Antibody mutations at the surface of a PadR family regulator

Our target is a PadR family transcriptional regulator from Nonomuraea: MAGSPRMTPQTISVLRELLNDPLAEHYGLGLCKATGIAGGTLYPILIRLEEYGWVESRWDDPAAHQGRPPRRHYRITEDGLESGREAIARAGEKRRRAAGSRRPGIAGGTA

We start from this antibody Fv: VH: QVQLVQSGGGVVQPGRSLKLSCLASGYTISGSQINWVKQRPGRGLEWIGRINVKTGEIHYNQDFKDRFTISRDKSKNTLYLQMNSLRPEDTAVYYCARSGPDFRLDWGQGTLVTVSS VL: DIQMTQSPSTLSASVGDRVTITCKASENIDKVLSWYQQKPGKAPKLLIYGASRLETGVPSRFSGSGSGTDFTLTISSLQPDDFATYYCGQTYSRPSTFGQGTKVEVK

Computed backbone of the complex, before any changes:
């Protein structure tokens, strides 16, 4: 899927968590805790990011978790690493411009 | 476990075209990306571009995108590098390499292309 | 583009020596750096990924460290099989880029 996902505040929060350590594996519950986002919102975000190729998921090897059910984990991909950083930067730039528009110039024109 | 088997190299005259093949076997479809890398004799490694196998999205090094095209045949599990208007400086070993989730490259055996009059 | 600069370009060493190769990125690449070994006529072989993670089957005498812009590959005690050219490479940002290589040769 080409292009980029909609950059809602929740999507940005998930991306920031994934980008914080690009080599880390994440479980859904761990991402819920880290972002403060409930699973009903978090998992659709992860599914969308995976559709864009920014996130990859896979099940744990059952042999590595003897006697426990395998869990699905998520990690950022090479595409997500660069495109995610670009998307966050664009969203931050857009916020700064919007904030500047809502605050008519302070006397700072005297720079 | 992914194995990359390359073919399609050879000796060609300047100005001609050549299409290199990279057969991927045993790879996980989700999240796999296949890179093309050039290595001239006595020179370092140059990244040509990458295709995301899942999404079909392609990214190119701008130095190559005018003459080189990456493509795939999904039914044959094969990636291609089409090289047009070949020049003597294109003489090199060309690698395909899989990038996995850990941002590491697993390399095919390489294909030699010699561009000589 | 992120430039990757290796030092030294050539290194003469004896079996048993401690060998250190450095790689410097022109911009922060976090830990998204790999080290490769290449022998003449062969494809590059992955040694280290994620700056410090040893690939399966690679001898423990190989180690990697670093984050951000400065990275090091160390061979704690050089063996005859280790005479080769070594490359660092980053896949943090497109285009992916590689160091120019460090040839480790017999003293």
């Amino acid at each position: 899927m080409a292009g980029s996902p909609r950059m809602t505040p929740q999507t940005i929060s998930v991306l920031r968590e994934l980008l914080n350590d690009p080599l880390a594996e994440h479980y859904g519950l761990g991402l819920c805790k880290a972002t403060g986002i409930a699973g009903g919102t978090l998992y659709p975000i992860l599914i969308r990011l995976e559709e864009y190729g920014w996130v990859e998921s896979r099940w744990d090897d059952p042999a590595a978790h003897q006697g426990r059910p395998p869990r699905r984990h998520y990690r950022i991909t090479e595409d997500g690493l660069e495109s995610g950083r670009e998307a966050i930067a664009r969203a931050g730039e857009k916020r700064r411009r919007a904030a500047g528009s809502r605050r008519p110039g302070i006397a700072g024109g005297t720079a | 476990q992914v194995q990359l088997v390359q073919s399609g190299g050879g000796v060609v005259q300047p100005g001609r075209s050549l299409k290199l093949s990279c057969l991927a076997s045993g790879y996980t479809i989700s999240g796999s990306q296949i890179n093309w890398v050039k290595q001239r004799p006595g020179r370092g490694l140059e990244w040509i571009g990458r295709i995301n196998v899942k999404t079909g999205e392609i990214h190119y090094n701008q130095d190559f995108k005018d003459r080189f095209t990456i493509s795939r045949d999904k039914s044959k599990n094969t990636l291609y590098l089409q090289m047009n208007s070949l020049r003597p400086e294109d003489t090199a070993v060309y690698y395909c390499a899989r990038s996995g989730p850990d941002f590491r490259l697993d390399w095919g055996q390489g294909t030699l292309v010699t561009v000589s009059s | 583009d992120i430039q990757m600069t290796q030092s030294p370009s050539t290194l003469s060493a004896s079996v048993g020596d401690r060998v250190t190769i450095t790689c410097k990125a022109s911009e922060n690449i976090d830990k998204v750096l790999s080290w490769y070994q290449q022998k003449p006529g062969k494809a590059p072989k992955l040694l280290i990924y994620g700056a410090s993670r040893l690939e399966t089957g690679v001898p423990s005498r190989f180690s990697g460290s670093g984050s951000g812009t400065d990275f090091t590959l160390t061979i704690s005690s050089l063996q005859p099989d280790d005479f080769a050219t070594y490359y660092c490479g980053q896949t943090y940002s497109r285009p992916s880029t590689f160091g120019q290589g460090t040839k480790v040769e017999v003293k």

Numbering runs sequentially along each chain. Antibody residues carry HC or LC, for heavy or light chain, and unlabelled residues belong to the target.

The site centres on a helix bearing acidic E78, D79 and E82, along with L81 and R85. Nearby lie R75, on a strand, and the nonpolar loop residues P22 and L23. Every structure, gain, loss and unchanged result here is computed, not measured. We compare each mutant with the baseline, the best design so far.

Mutant 1. We begin with HC Q33→D, HC F103→Y, LC D30→L and LC G50→Y. The glutamine hydrogen-bonds to D79, the CDR-H3 phenylalanine nestles between loop and helix, the aspartate rests on P22, and the glycine grazes L23. The result is a large predicted loss. No reliable complex emerges, though an added acid near D79 plausibly brings repulsion.

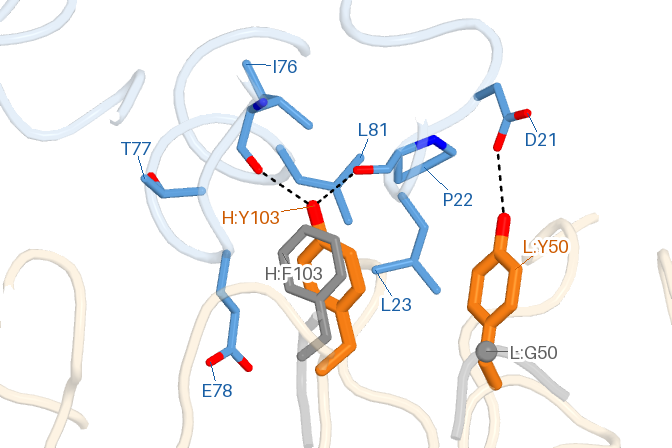
HC F103→Y and LC G50→Y near P22, L23, E78 and L81, with old side chains gray, new ones orange and target residues blue. In every panel, a dashed line is a polar contact in that particular model; the text follows the consensus of the predictions, so the two can differ.

Mutant 2. HC K54→R, HC D102→N and LC V32→G alter, respectively, a hydrogen bond to the E50 backbone, a salt bridge with R75, and packing against P22 and L81. Together they are predicted to be severely damaging. The antibody cannot be placed with confidence, so the cause stays open.

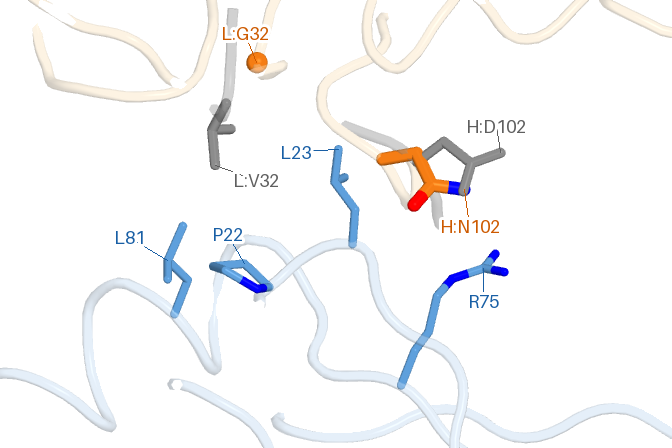
HC D102→N and LC V32→G with P22, L23, R75 and L81.

Mutant 3. Now take HC R50→F, HC S99→R, LC S93→A and LC R94→H. The original arginines pair with E78, D79 and E82; HC S99 hydrogen-bonds to E78, and LC S93 skims the helix. We get a large predicted loss. The geometry is uncertain, but removing both arginines may leave the acids poorly matched.

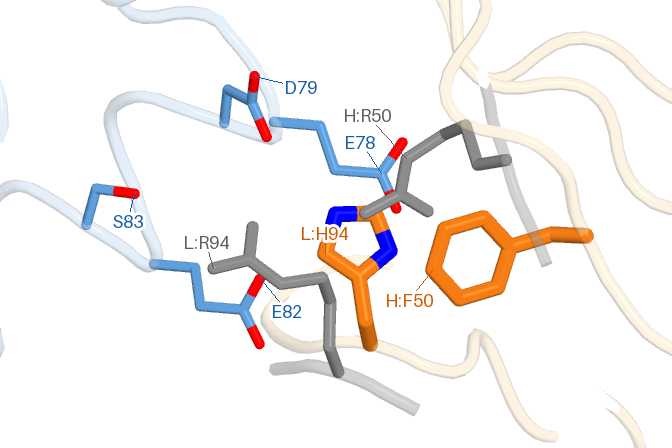
LC R94→H and HC R50→F beside E78, D79 and E82.

Mutant 4. HC F103→Y, LC S93→G and LC R94→N change the ring between loop and helix, the serine near R85, and the partner of D79 and E82. The predicted loss is large. Without a dependable structure, we cannot apportion blame.

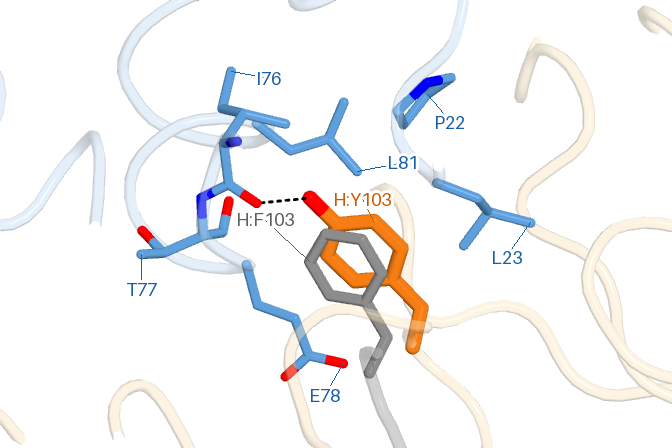
HC F103→Y among P22, L23, I76, T77, E78 and L81.

Mutant 5. We combine HC T55→R, HC F103→L and LC T91→Y. HC T55 lies against M1 and Y52; the other two touch E78, with LC T91 hydrogen-bonding to it. This is predicted to be highly damaging. No trustworthy arrangement results, so crowding near E78 is only a guess.

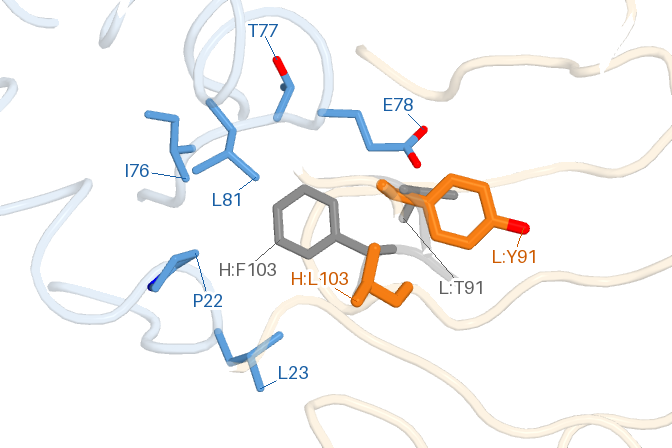
HC F103→L and LC T91→Y around P22, L23, E78 and L81.

Mutant 6. HC E57→V replaces an acid close to D79. In CDR-L3, LC T91→S, LC R94→V and LC S96→R change a hydrogen-bond partner of E78, the arginine bridging D79 and E82, and a serine without lasting contact. The set gives a predicted gain and becomes the baseline. LC R96 now forms a salt bridge with E78, LC V94 keeps its backbone hydrogen bond and packing with E82, and HC H59 hydrogen-bonds to D79. Relieved repulsion and the new charge pair probably outweigh the lost contacts, although no mutation is isolated.

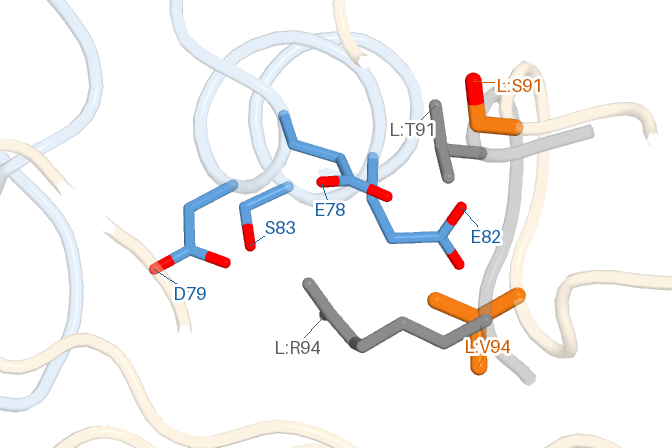
LC R94→V and LC T91→S beside E78, D79 and E82.

Mutant 7. Consider HC S99→V, HC D102→A, LC D30→L and LC R96→S. The serine and arginine engage E78, HC D102 pairs with R75, and LC D30 meets P22. The combination is predicted to be tolerated, leaving the baseline unchanged. Valine packs against E78 and leucine against P22, while LC S91 gains a hydrogen bond to E78. These may offset the missing salt bridges.

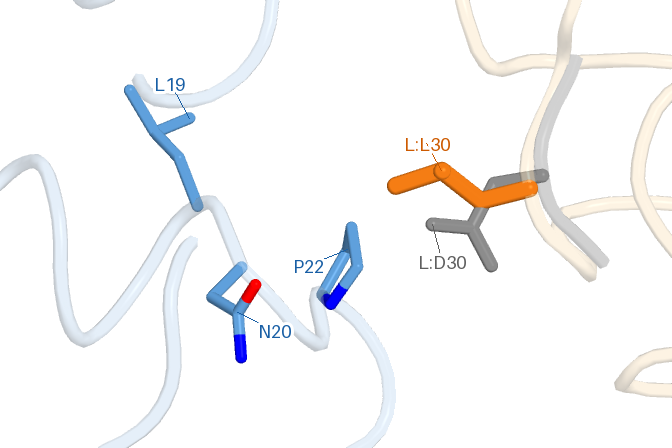
LC D30→L near L19, N20 and P22.

Mutant 8. HC S99→Y, HC F103→H and LC S93→K replace the hydroxyl bonding to E78, the ring spanning P22 to L81, and a peripheral serine. A large predicted loss follows. The antibody shifts: tyrosine meets R75, histidine bonds to the L23 backbone, and the R75 salt bridge disappears. Extra bulk and a more polar ring probably unseat CDR-H3.

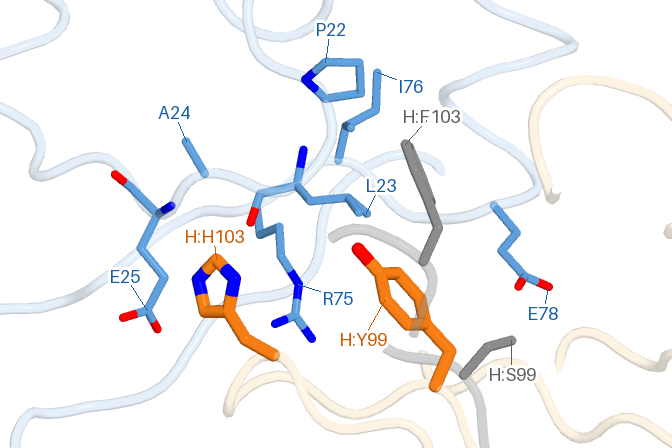
HC F103→H and HC S99→Y near L23, A24, R75 and E78, with the old binder superimposed on the new pose.

Mutant 9. Next come HC Q33→S, HC S99→T and LC D30→L, at residues that bond to D79, bond to E78 and touch P22, respectively. They are predicted to be advantageous, and we carry all three forward. Threonine keeps the E78 hydrogen bond and adds packing, leucine offers P22 a nonpolar partner, and serine gives up the D79 bond. A snugger fit may explain the gain, but credit belongs to the set.

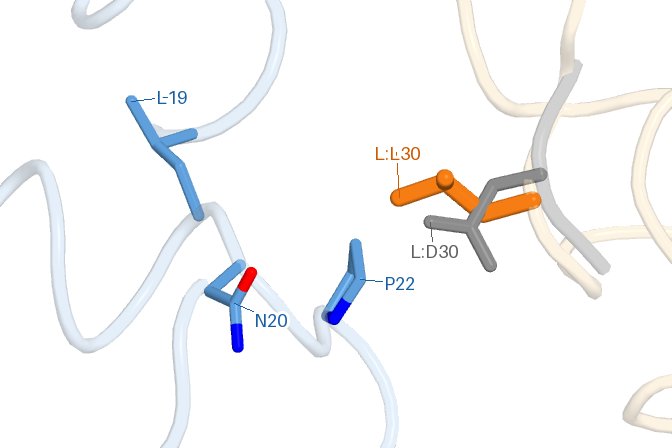
LC D30→L alongside L19, N20 and P22.

Mutant 10. We try HC R50→T, HC D102→E, LC K31→G and LC Y92→N. The arginine now pairs with E78 and D79, and the aspartate with R75; the lysine brushes L23, and the tyrosine covers L81 and R85. This brings a predicted loss. Those salt bridges vanish, and asparagine hydrogen-bonds to R85 without replacing the ring's packing, apparently a poor trade.

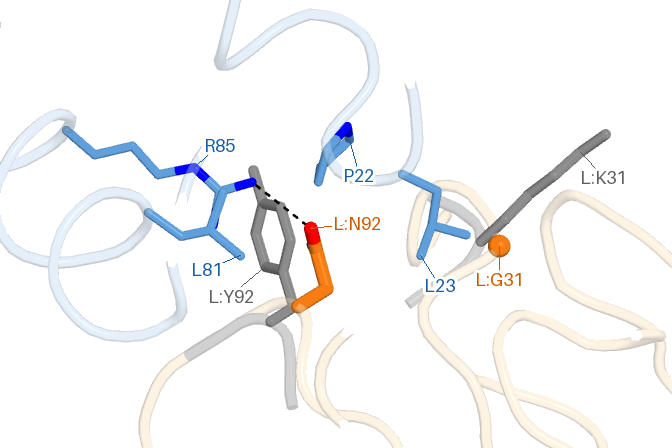
LC Y92→N and LC K31→G with P22, L23, L81 and R85.

Mutant 11. HC S30→T and HC T55→I alter glancing contacts near E56 and Y52, while HC D102→E and LC L30→Q alter partners of R75 and P22. The prediction is essentially unchanged, and the baseline stays. Glutamine still meets P22 and adds a bond to the N20 backbone, perhaps balancing lost links to R75 and E50.

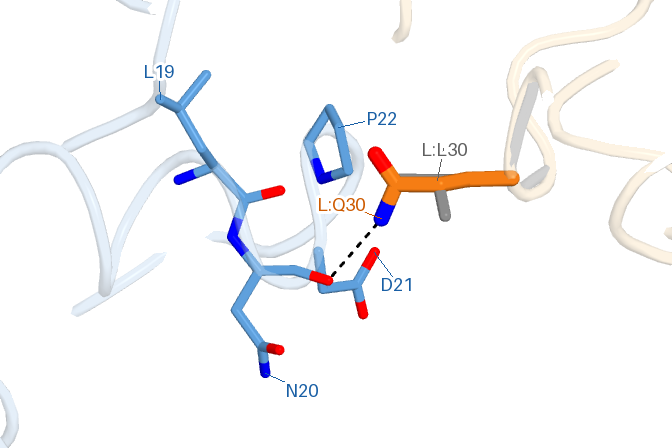
LC L30→Q near L19, N20, D21 and P22.

Mutant 12. What about HC G31→S, HC G56→D and LC S93→K? The first position skims E56 and T77, the second has no persistent contact, and the third grazes E82 and R85. The trio is predicted to be tolerated, but is not kept. No substantial contact forms, probably because these positions lie at the rim.

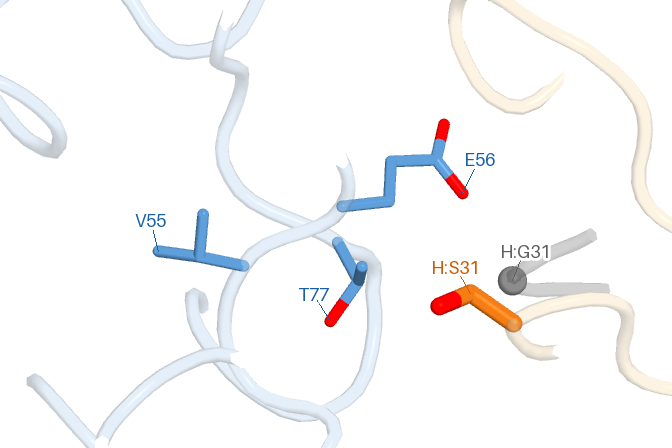
HC G31→S beside V55, E56 and T77.

Mutant 13. HC S30→T and HC G56→D, both peripheral, accompany HC D102→A, at the residue touching L23 and pairing with R75. The predicted effect is neutral, so the baseline holds. Alanine makes only faint contacts, suggesting that this salt bridge is dispensable. Exposed charge pairs often barely repay the cost of shedding water.

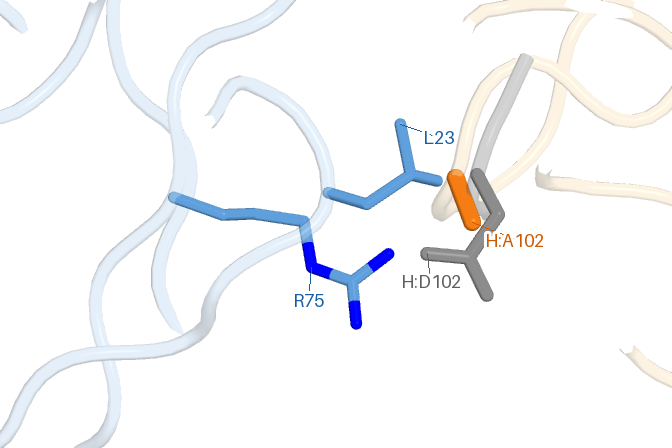
HC D102→A with L23 and R75.

Mutant 14. In CDR-L3 we make LC S91→N, LC Y92→R and LC R96→E. The serine brushes E78 and L81, the tyrosine lies over L81 and R85, and the arginine pairs with E78. These are predicted to be severely damaging. Arginine now sits near R85 and glutamate near E78, so like-charge repulsion probably overwhelms the hydrogen bonds gained elsewhere.

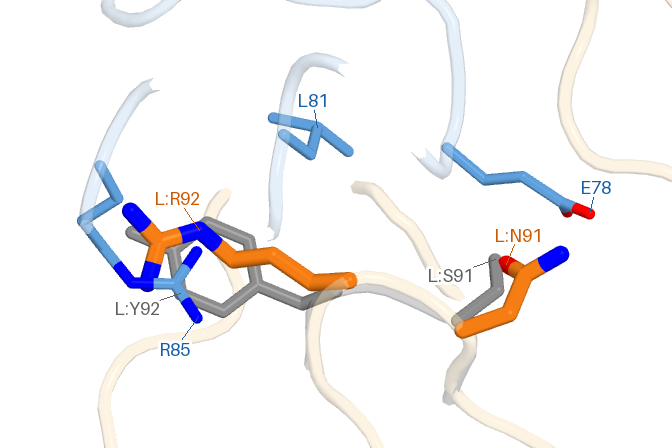
LC Y92→R and LC S91→N beside E78, L81 and R85.

Mutant 15. HC R50→N and HC F103→Y change the partner of E78 and D79 and the central ring; HC V57→H and LC S93→F change light contacts with D79 and R85. The outcome is a predicted loss. Yet tyrosine keeps the packing and bonds to the P22 and I76 backbones, histidine bonds to D79, asparagine to E78, and phenylalanine meets R85. These additions apparently cannot replace the arginine's salt bridges.

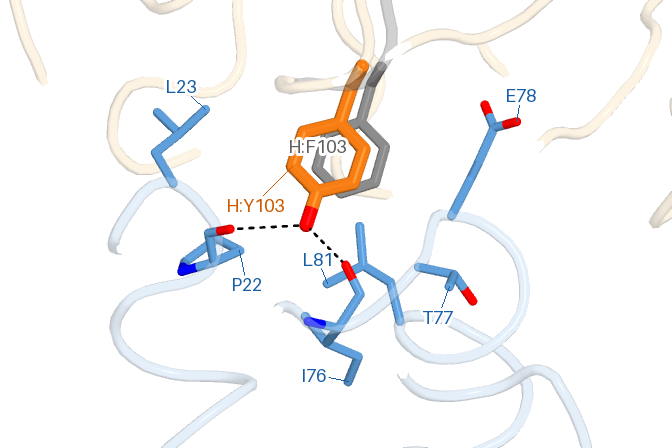
HC F103→Y amid P22, L23, I76, T77, E78 and L81.

Mutant 16. HC S33→E, HC T99→I and HC F103→M all change neighbours of E78, while LC V32→I changes a contact with P22. We see a large predicted loss. Glutamate finds backbone hydrogen bonds but approaches acidic D79, HC I99 cannot hydrogen-bond to E78, and methionine no longer packs against P22 or L81. Repulsion and poorer packing may both contribute.

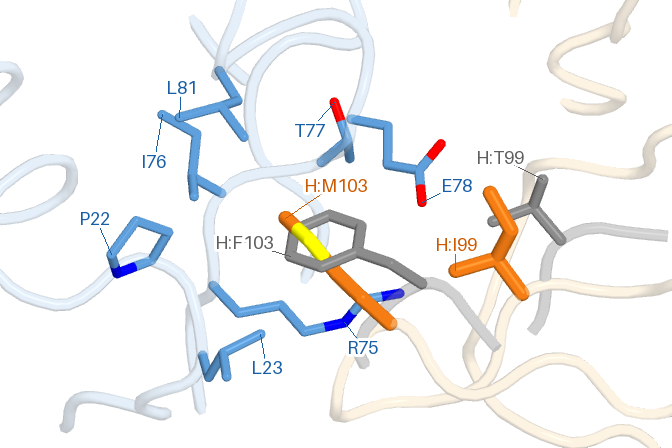
HC F103→M and HC T99→I near P22, L23, I76, E78 and L81.

Mutant 17. HC G31→S and LC S93→K, at rim positions near E56 and R85, join HC D102→A, at the partner of R75. They are predicted to be tolerated, without displacing the baseline. All three new residues merely brush the target, again suggesting that the R75 salt bridge matters little.

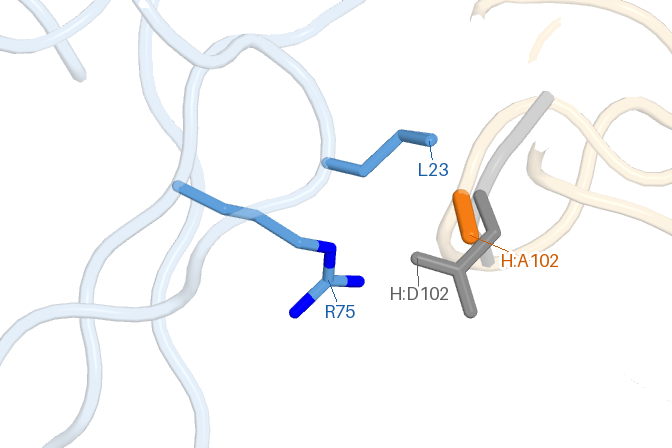
HC D102→A next to L23 and R75.

Mutant 18. Take HC G31→T, LC L30→I and LC S91→T. The glycine skims E56 and T77, the leucine rests on P22, and the serine grazes E78 and L81. The set is predicted to be damaging. HC T31 bonds to E56 and isoleucine still meets P22, but HC K54 loses its bond to the E50 backbone. Branching close to the backbone may disturb the fit, though the contacts offer no clear explanation.

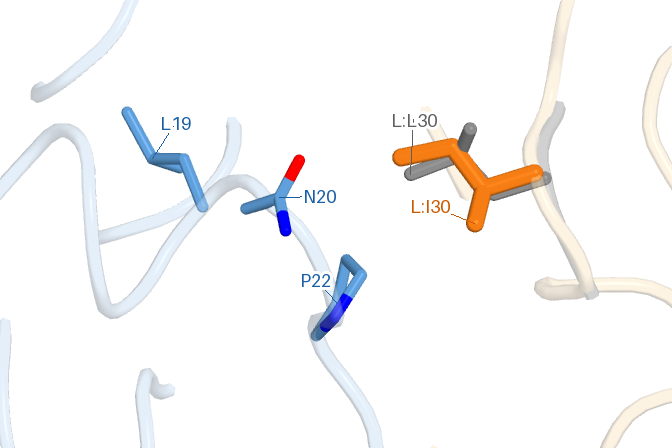
LC L30→I with L19, N20 and P22.

The best design overall is mutant 9, a large predicted gain over the start. It carries HC Q33→S, HC E57→V, HC S99→T, LC D30→L, LC T91→S, LC R94→V and LC S96→R, and its modelled interface is confident.

Here is its sequence: VH: QVQLVQSGGGVVQPGRSLKLSCLASGYTISGSSINWVKQRPGRGLEWIGRINVKTGVIHYNQDFKDRFTISRDKSKNTLYLQMNSLRPEDTAVYYCARTGPDFRLDWGQGTLVTVSS VL: DIQMTQSPSTLSASVGDRVTITCKASENILKVLSWYQQKPGKAPKLLIYGASRLETGVPSRFSGSGSGTDFTLTISSLQPDDFATYYCGQSYSVPRTFGQGTKVEVK

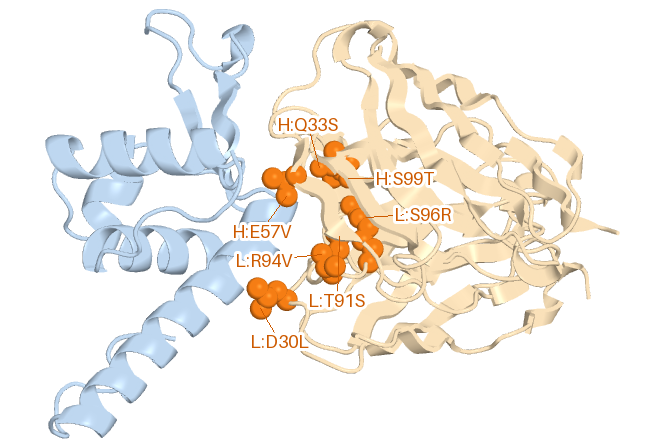
The final complex, with the target pale blue, the binder pale orange and side chains that differ from the start as orange spheres.

So what does this target want? The predictions favor positive charges and hydrogen-bond donors around E78 and D79: arginine at HC 50, a small side chain such as threonine at HC 99, and support from HC N52 and HC H59. Arginine suits LC 96 too, although one combination does without it.

For packing, they favor phenylalanine at HC 103 between loop and helix, tyrosine at LC 92 over L81 and R85, valine at LC 94 against E82, and modest nonpolar residues at LC 30 and LC 32 beside P22. HC 102 and several rim positions appear more forgiving.

Because the mutations come in groups, these preferences remain inferences. The predictions argue against acids near E78 or D79, a positive charge at LC 92, very bulky residues at HC 99, and trading the central salt bridges or aromatic packing for extra hydrogen bonds.